The target is a bacterial helix-hairpin-helix DNA-binding motif class 1 domain-containing protein.

Target sequence: MSKPVSEIEGIGPAMAEKLAKANIKTVEGLLDKCGSAKGRKEVAELSGIDAKKLLDFANMADLFRINGVGKQFAELLKAAGVDTVKELGTRKPENLHAKLVEVNEQKKLAKSVPALSRVQAFVEEAKTMDAMVTH

Starting minibinder sequence: VRNHPPTRRDRRLERRLNRRVNARSERTHGAKREFRYAAAEEGLPSEIYDGVLAQFAAILDALDEISLLIRKLA

In silico complex, binder last:
């Protein structure tokens, strides 16, 4: 499902306008164009956005490929220190779930934290995913 | 496992110890981010990049386990 780039934390109206200069308006388009190192360099030239920031956006867009991961959960994952799909797939679900609860109690980023069984499913799905962000 | 509610001393100790563990987690996240940026600039082979990120994840999991043990004080 196509989602506007504004679903990604850190992409407000000004950032969205810069991405539009590179013909990027959706999360899927961001991942397609910024998944490769070459693509990130090209988009950086067209948009004026730093390539490091484009990498962070691409990794967030990659998380949205996981079924049931939306804006709130992606933001919660990043606050818990999980920046990429690869990282998510390497975490112990029990530890990650406890960290998500702790972080959300402190920052109130989501209305509810997914249950442990949901976190287990997210981790297992992440392990099966082909890399779309390369270096 | 506690047989009675934690004391005020227990709660203060938990907070103090967990602040230190959380500080180490934050430093580890920072080092991981700096590695990701440097790797993206230099173009590391995927197997090396993925291996290093897996080690960072293992460190963060270990710190989270330490934090969970400390939380048993409160």
């Amino acid at each position: 499902m196509s989602k506007p780039v504004s679903e990604i934390e850190g992409i407000g109206p000004a950032m969205a306008e810069k991405l539009a200069k590179a013909n990027i308006k959706t999360v899927e388009g961001l991942l397609d164009k910024c998944g490769s190192a070459k693509g990130r360099k090209e988009v950086a030239e067209l948009s004026g956005i730093d390539a490091k920031k484009l990498l962070d956006f691409a990794n967030m867009a990659d998380l949205f490929r996981i079924n049931g991961v939306g804006k709130q959960f992606a933001e919660l994952l990043k606050a818990a220190g999980v920046d990429t799909v690869k990282e998510l797939g390497t975490r112990k679900p029990e530890n990650l779930h406890a960290k998500l609860v702790e972080v959300n109690e402190q920052k109130k980023l989501a209305k509810s934290v997914p249950a442990l069984s949901r976190v287990q499913a997210f981790v297992e799905e992440a392990k099966t995913m082909d890399a779309m962000v390369t270096h | 496992v506690r047989n009675h509610p934690p004391t005020r001393r227990d709660r203060r100790l938990e907070r103090r110890l967990n602040r230190r563990v959380n500080a180490r987690s934050e430093r580890t996240h920072g080092a991981k981010r700096e590695f990701r940026y440097a790797a993206a600039e230099e173009g590391l082979p995927s197997e090396i990049y993925d291996g290093v990120l897996a080690q960072f994840a293992a460190i963060l999991d270990a710190l989270d386990e330490i934090s969970l043990l400390i939380r048993k004080l409160a």

Every structure and binding outcome we look at is a computed prediction rather than a measurement.

## Variant 1: D61->M, E65->D

We begin on the binder's second helix, with D61->M and E65->D. D61 forms a salt bridge with target R91 and hydrogen-bonds to the backbone of target K92, while E65 engages the target's K92 and N95.

Here the pair lowers predicted binding, so the starting design remains our baseline. The variant has no reliable pose to inspect. Removing one acid and shortening another may weaken the hold on this basic patch, but we cannot separate the effects.

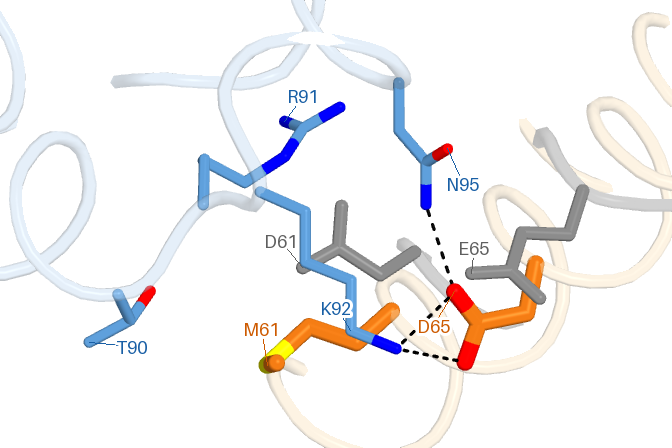
Binder edits D61->M and E65->D near target R91, K92 and N95, with old side chains gray, new ones orange and target residues blue. Throughout, dashed lines are the polar contacts of just the one model drawn; the discussion ignores those that don't recur across predictions.

## Variant 2: Y49->R, L68->F

On the same helix, take Y49->R and L68->F. Y49 rests against target H135 and hydrogen-bonds to it, and L68 touches target A98.

Against the baseline, this variant loses on predicted affinity, and we set it aside. Its placement on the target is uncertain. Arginine may suit the histidine poorly, or phenylalanine may be too bulky for leucine's spot.

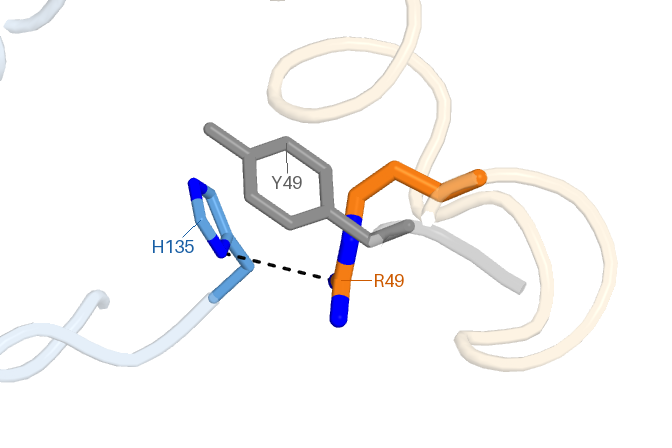
Binder edit Y49->R beside target H135.

## Variant 3: D50->H

Now consider D50->H alone. The binder's D50, also on the second helix, makes a salt bridge with target K86.

This complex is predicted to hold together less tightly than the baseline, so aspartate stays. No clear binding geometry emerges, but a mostly neutral histidine is probably a poor substitute for a negative charge facing lysine.

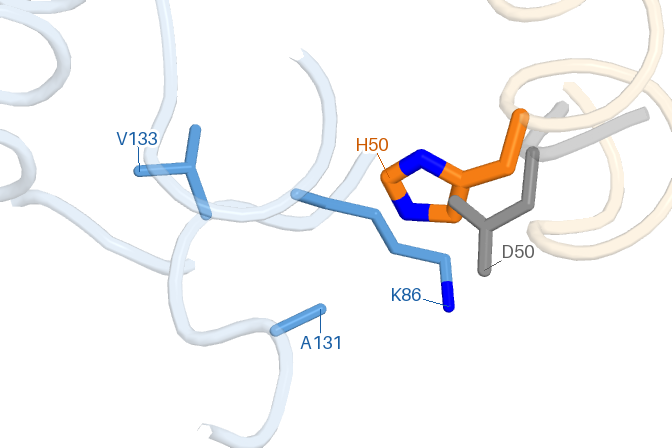
Binder edit D50->H with target K86, A131 and V133.

## Variant 4: A57->Y

A57->Y puts a large ring on the second helix, where alanine only grazes target T90 and R91.

Relative to the baseline, the edit makes a poorer binder in the prediction, and we keep alanine. We cannot place the tyrosine with confidence, though there may simply be too little room for it.

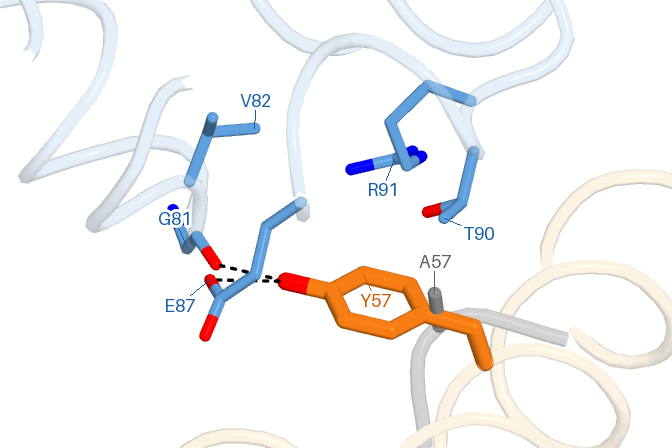
Binder edit A57->Y near target E87, T90 and R91.

## Variant 5: G43->L, D61->Q

Next come G43->L and D61->Q. G43 lies in a binder loop, just brushing target H135, and D61 is the acid paired with target R91.

Together they seem to diminish computed affinity, and neither is kept. The pose is unresolved. Both variants that neutralize D61 fare worse, which suggests its charge matters, although here the loop might also need glycine's flexibility.

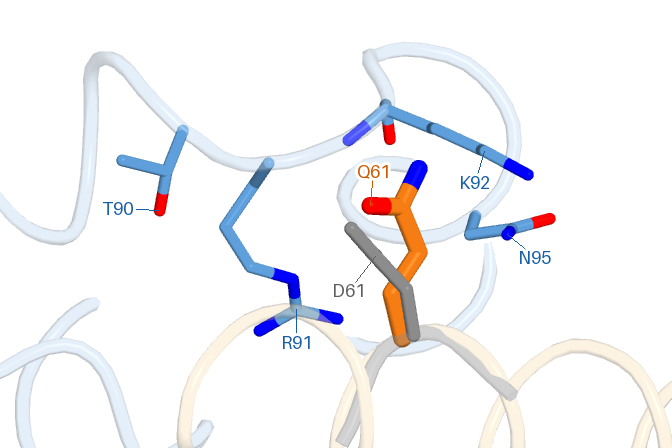
Binder edit D61->Q, laid onto the earlier design's pose, near target R91, K92 and N95.

## Variant 6: R36->E, Y37->F

Let's cross to the first helix for R36->E and Y37->F. R36 forms salt bridges with target D56 and D83. Y37 lies against target K52 and hydrogen-bonds to target D56.

After these edits, we expect about the same affinity as the baseline, which stays in place. E36 hydrogen-bonds to target N59 and H135, though it sits near the like charge of target E87. F37 contacts target K52 and L55, and binder R33 now pairs with target D56. These new contacts plausibly offset the lost ones.

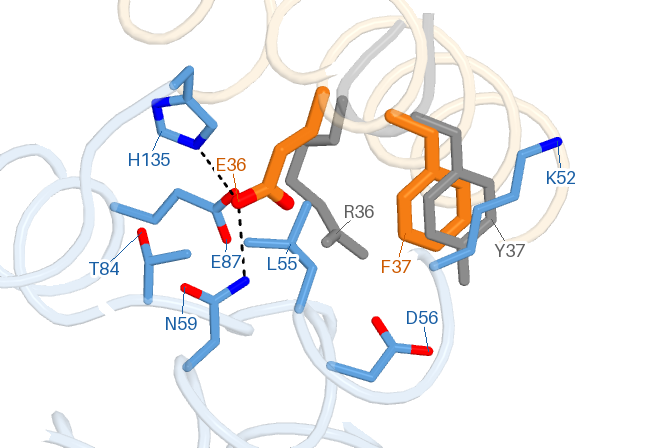
Binder edits R36->E and Y37->F among target K52, L55, D56, N59, E87 and H135.

## Variant 7: S46->E

S46->E changes a serine on the second helix that has no lasting contact with the target.

Here the edit raises predicted binding, and this variant becomes the baseline. E46 lies against target T134 and hydrogen-bonds to both the backbone and side chain of target H135. Binder L53 also settles against target K86 and E87, while a few contacts elsewhere drop away. Glutamate probably helps by carrying hydrogen-bond acceptors far enough to reach the end of the target chain.

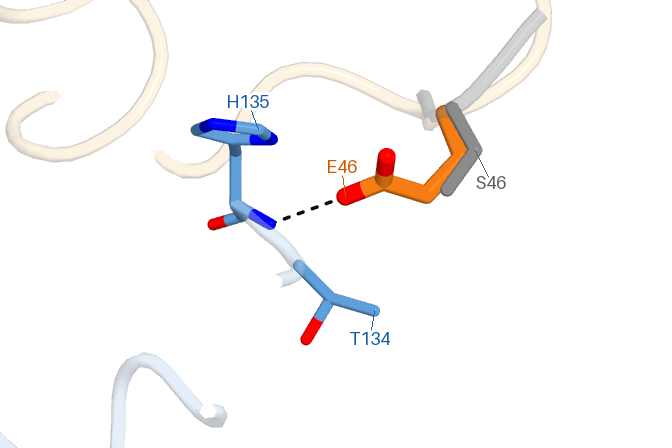
Binder edit S46->E beside target T134 and H135.

## Variant 8: Y49->R, E65->D

Now we combine Y49->R with E65->D. In this baseline, Y49 leans on target H135 and E65 hydrogen-bonds to target N95.

Against the baseline, the variant loses heavily on predicted affinity and is dropped. There is no dependable structure to explain why. Each edit has appeared in an unfavorable pair before, but neither has been isolated.

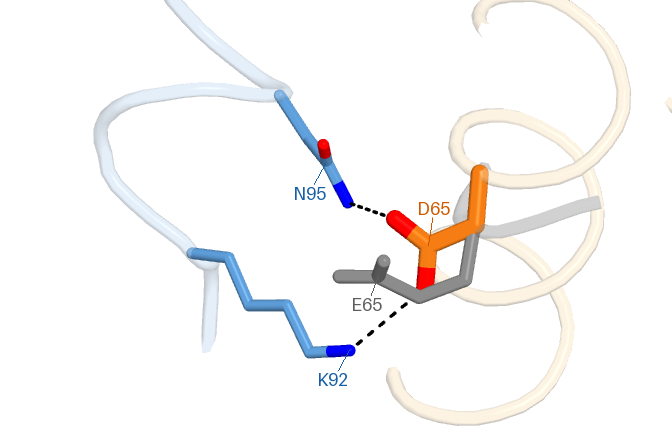
Binder edit E65->D near target K92 and N95.

## Variant 9: R36->K, Y49->R

This time R36->K accompanies Y49->R. R36 makes salt bridges with the target's D56, D83 and E87, while Y49 touches its H135.

The complex is predicted to bind far less tightly than the baseline, so we keep neither edit. The new contacts are unknown. Lysine retains the charge but may not span several acids as arginine does, and Y49->R is a recurring suspect.

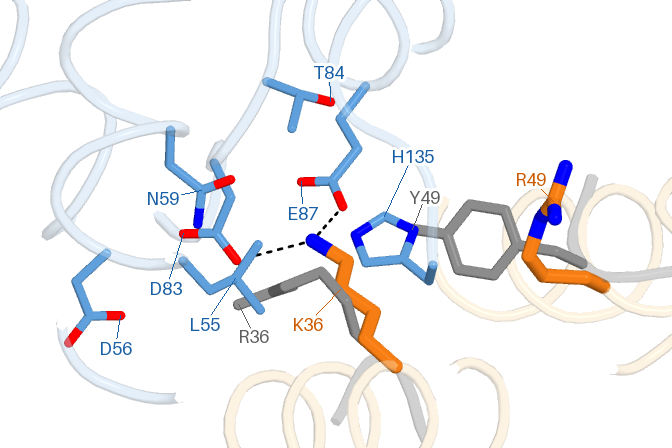
Binder edits R36->K and Y49->R with target D56, D83, E87 and H135.

## Variant 10: A40->M

A40->M lengthens a small side chain on the first helix that sits against target H135.

Relative to the baseline, the edit gives a roughly equivalent binder in the prediction, and it is not carried forward. M40 reaches the target's R40, A51, K52 and L55 as well as H135, and binder E41 gains a salt bridge to target K52. There seems to be room for methionine, but the contacts do not explain why it brings no gain.

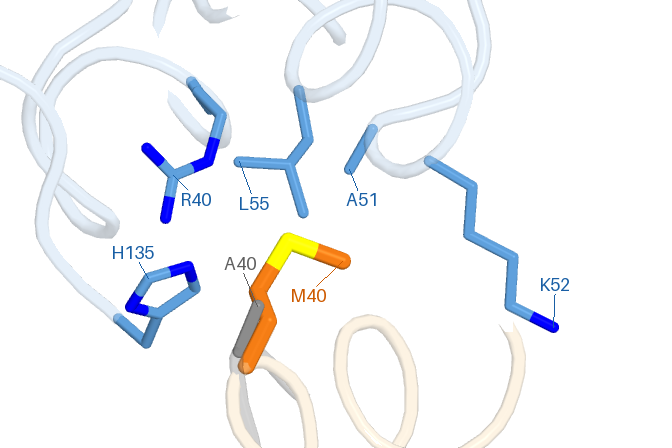
Binder edit A40->M among target R40, A51, K52, L55 and H135.

## Variant 11: A54->G, E65->G

A54->G and E65->G put two glycines into the second helix. A54 has no consistent partner on the target, and E65 hydrogen-bonds to target N95.

After these edits, the binder shows a predicted gain in affinity, and we adopt it as the baseline. G54 still makes no steady contact, and G65 only skims target N95. On the first helix, H29 and K32 gain polar contacts with target D83, while R36 loses its salt bridge to target E87. Glycine usually destabilizes helices, and the local contacts do not explain the gain. A small shift in how the binder sits is one possibility.

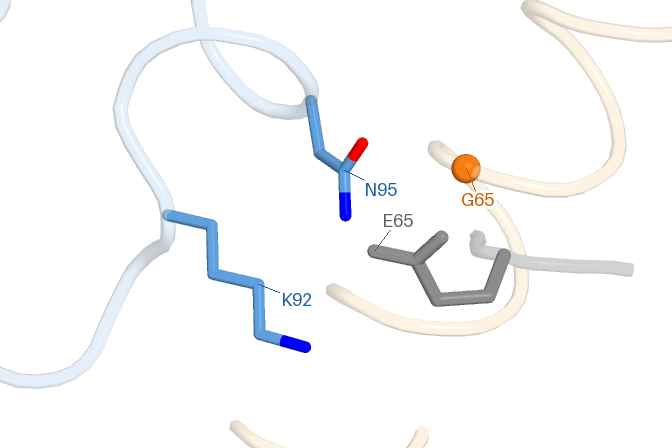
Binder edit E65->G near target K92 and N95.

## Variant 12: K32->H, E46->H

Now we edit both helices, with K32->H and E46->H. K32 pairs with target D83 and E87 and hydrogen-bonds to the backbone of target G81. E46 holds target T134 and H135.

The pair seems to diminish modelled affinity sharply, so the baseline stands. H32 retains only target E87, through packing and a hydrogen bond, and H46 has no stable contact. Weakening two separate attachment points likely accounts for the drop, though we cannot say how much each contributes.

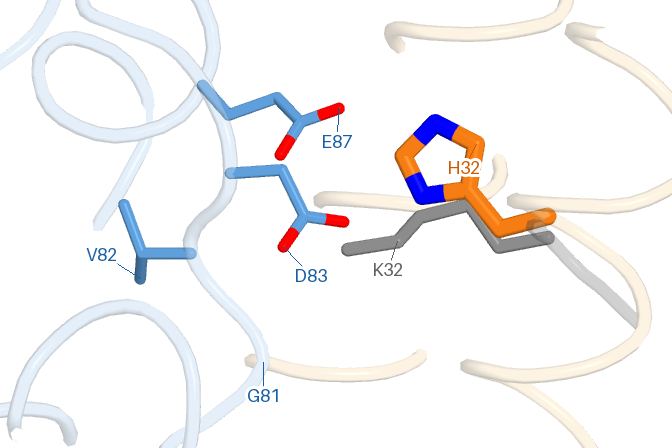
Binder edit K32->H with target G81, D83 and E87.

## Variant 13: E46->Y

E46->Y changes just the glutamate that touches target T134 and hydrogen-bonds to target H135.

Here the edit lowers predicted binding, and glutamate stays. Y46 leaves both partners and makes only glancing contact with target K86, while binder R33 loses a salt bridge to target D83. The position appears to need glutamate's hydrogen bonding, which a larger side chain alone does not replace.

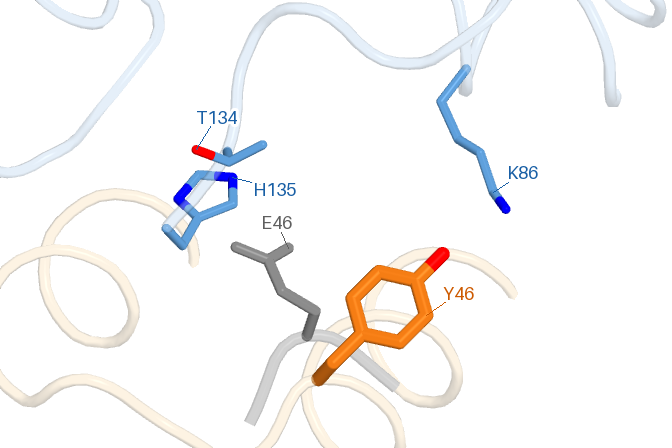
Binder edit E46->Y with target K86, T134 and H135.

## Variant 14: Y37->T, L68->A

Y37->T and L68->A shrink a side chain on each helix. Y37 lies against target K52 and D56, hydrogen-bonding to the latter, and L68 covers target A98.

Against the baseline, the variant loses by a wide margin on computed affinity, and we discard it. T37 still touches target K52 but loses D56, and A68 hardly reaches target A98. Binder R36 also loses its salt bridge to target D56. The smaller side chains probably leave gaps at both sites, and either could dominate.

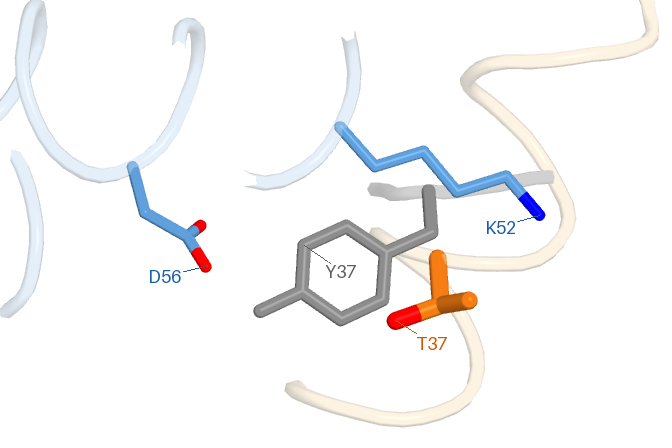
Binder edit Y37->T beside target K52 and D56.

## Variant 15: H29->N, Y49->T

H29->N and Y49->T also shrink a side chain on each helix. H29 touches target G81 and hydrogen-bonds to target D83. In this baseline, Y49 both contacts and hydrogen-bonds to target H135.

The complex is predicted to bind far more tightly than the baseline, and both edits go forward. N29 only brushes the target, while T49 still rests on target H135. Binder R33 gains a hydrogen bond to the backbone of target K78 and sheds a close approach to its positive charge. Binder R36 trades its salt bridge with target D56 for one with E87. The smaller residues may let these arginines settle more favorably, but the credit belongs to the pair.

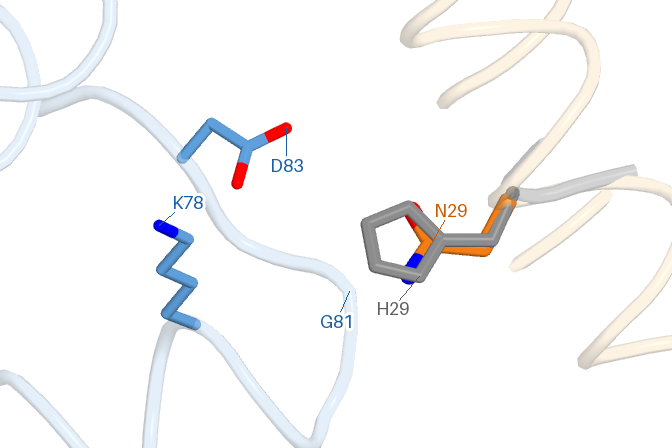
Binder edit H29->N near target K78, G81 and D83.

## Variant 16: K32->Y

K32->Y replaces the lysine that links the target's G81 backbone, D83 and E87.

Relative to our new baseline, the edit is predicted to make a much poorer binder, so lysine stays. Y32 touches and hydrogen-bonds to target E87, but the salt bridges and the backbone hydrogen bond are gone. A neutral ring apparently cannot stand in for a positive charge between these acids.

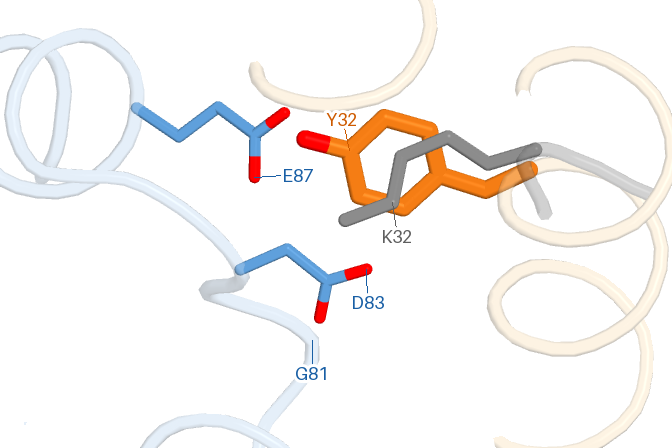
Binder edit K32->Y with target G81, D83 and E87.

## Variant 17: K32->D

K32->D shortens the same side chain and reverses the charge facing target D83 and E87.

The edit seems to diminish predicted affinity greatly, and we leave it behind. We get no trustworthy pose, but repulsion where there were salt bridges is the likely explanation.

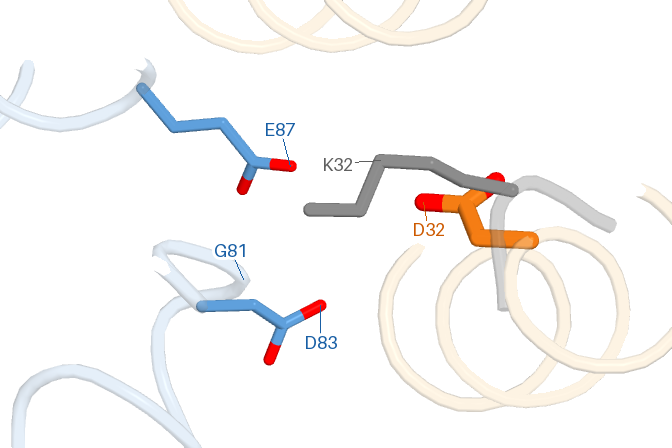
Binder edit K32->D, laid onto the earlier design's pose, near target G81, D83 and E87.

## Variant 18: K32->E, E46->V

K32->E places a longer acid where lysine meets target D83 and E87, and E46->V puts a short, nonpolar side chain where glutamate meets target T134 and H135.

After these edits, we expect a large loss in affinity, and the baseline holds. The bound arrangement is uncertain. In line with the single edits at these positions, E32 probably repels the target's acids, and valine's side chain cannot supply glutamate's hydrogen bonds.

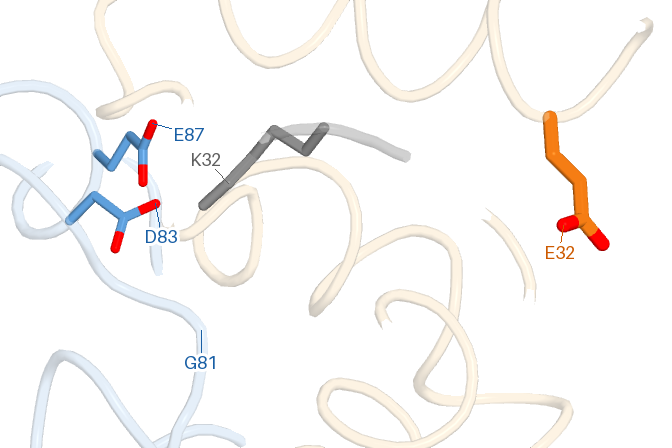
Binder edit K32->E, laid onto the earlier design's pose, near target G81, D83 and E87.

## What the predictions favor

The best design overall is variant 15, predicted to bind far better than the start. It carries H29->N, S46->E, Y49->T, A54->G and E65->G.

Its sequence is: VRNHPPTRRDRRLERRLNRRVNARSERTNGAKREFRYAAAEEGLPEEITDGVLGQFAAILDALDGISLLIRKLA

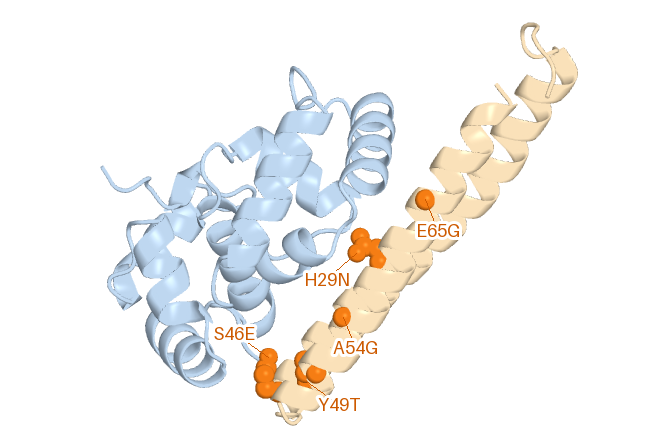
The whole final complex, with the target pale blue, the binder pale orange and side chains that differ from the start as orange spheres.

So what does this target want? The predictions favor a binder that matches its patches of charge. The clearest cases are lysine at binder position 32, facing target D83 and E87, and glutamate at binder position 46, hydrogen-bonding to target H135. Binder R33 and R36 add positive charge at the acidic patch. On the second helix, aspartate at 50 meets target K86, and aspartates at 61 and 64 meet target R91, though 61 is edited only in pairs and 64 is untested.

Paired edits also favor keeping the bulk of binder Y37, against target K52 and D56, and of binder L68, against target A98. Smaller residues are favored at binder positions 29 and 49 together, as are glycines at 54 and 65 together.

In the binder, the predictions argue against rings or acids at 32, giving up glutamate at 46 or aspartate at 50, tyrosine at 57 and, less certainly, arginine at 49. Extra contact alone, as with methionine at 40, brings no predicted gain.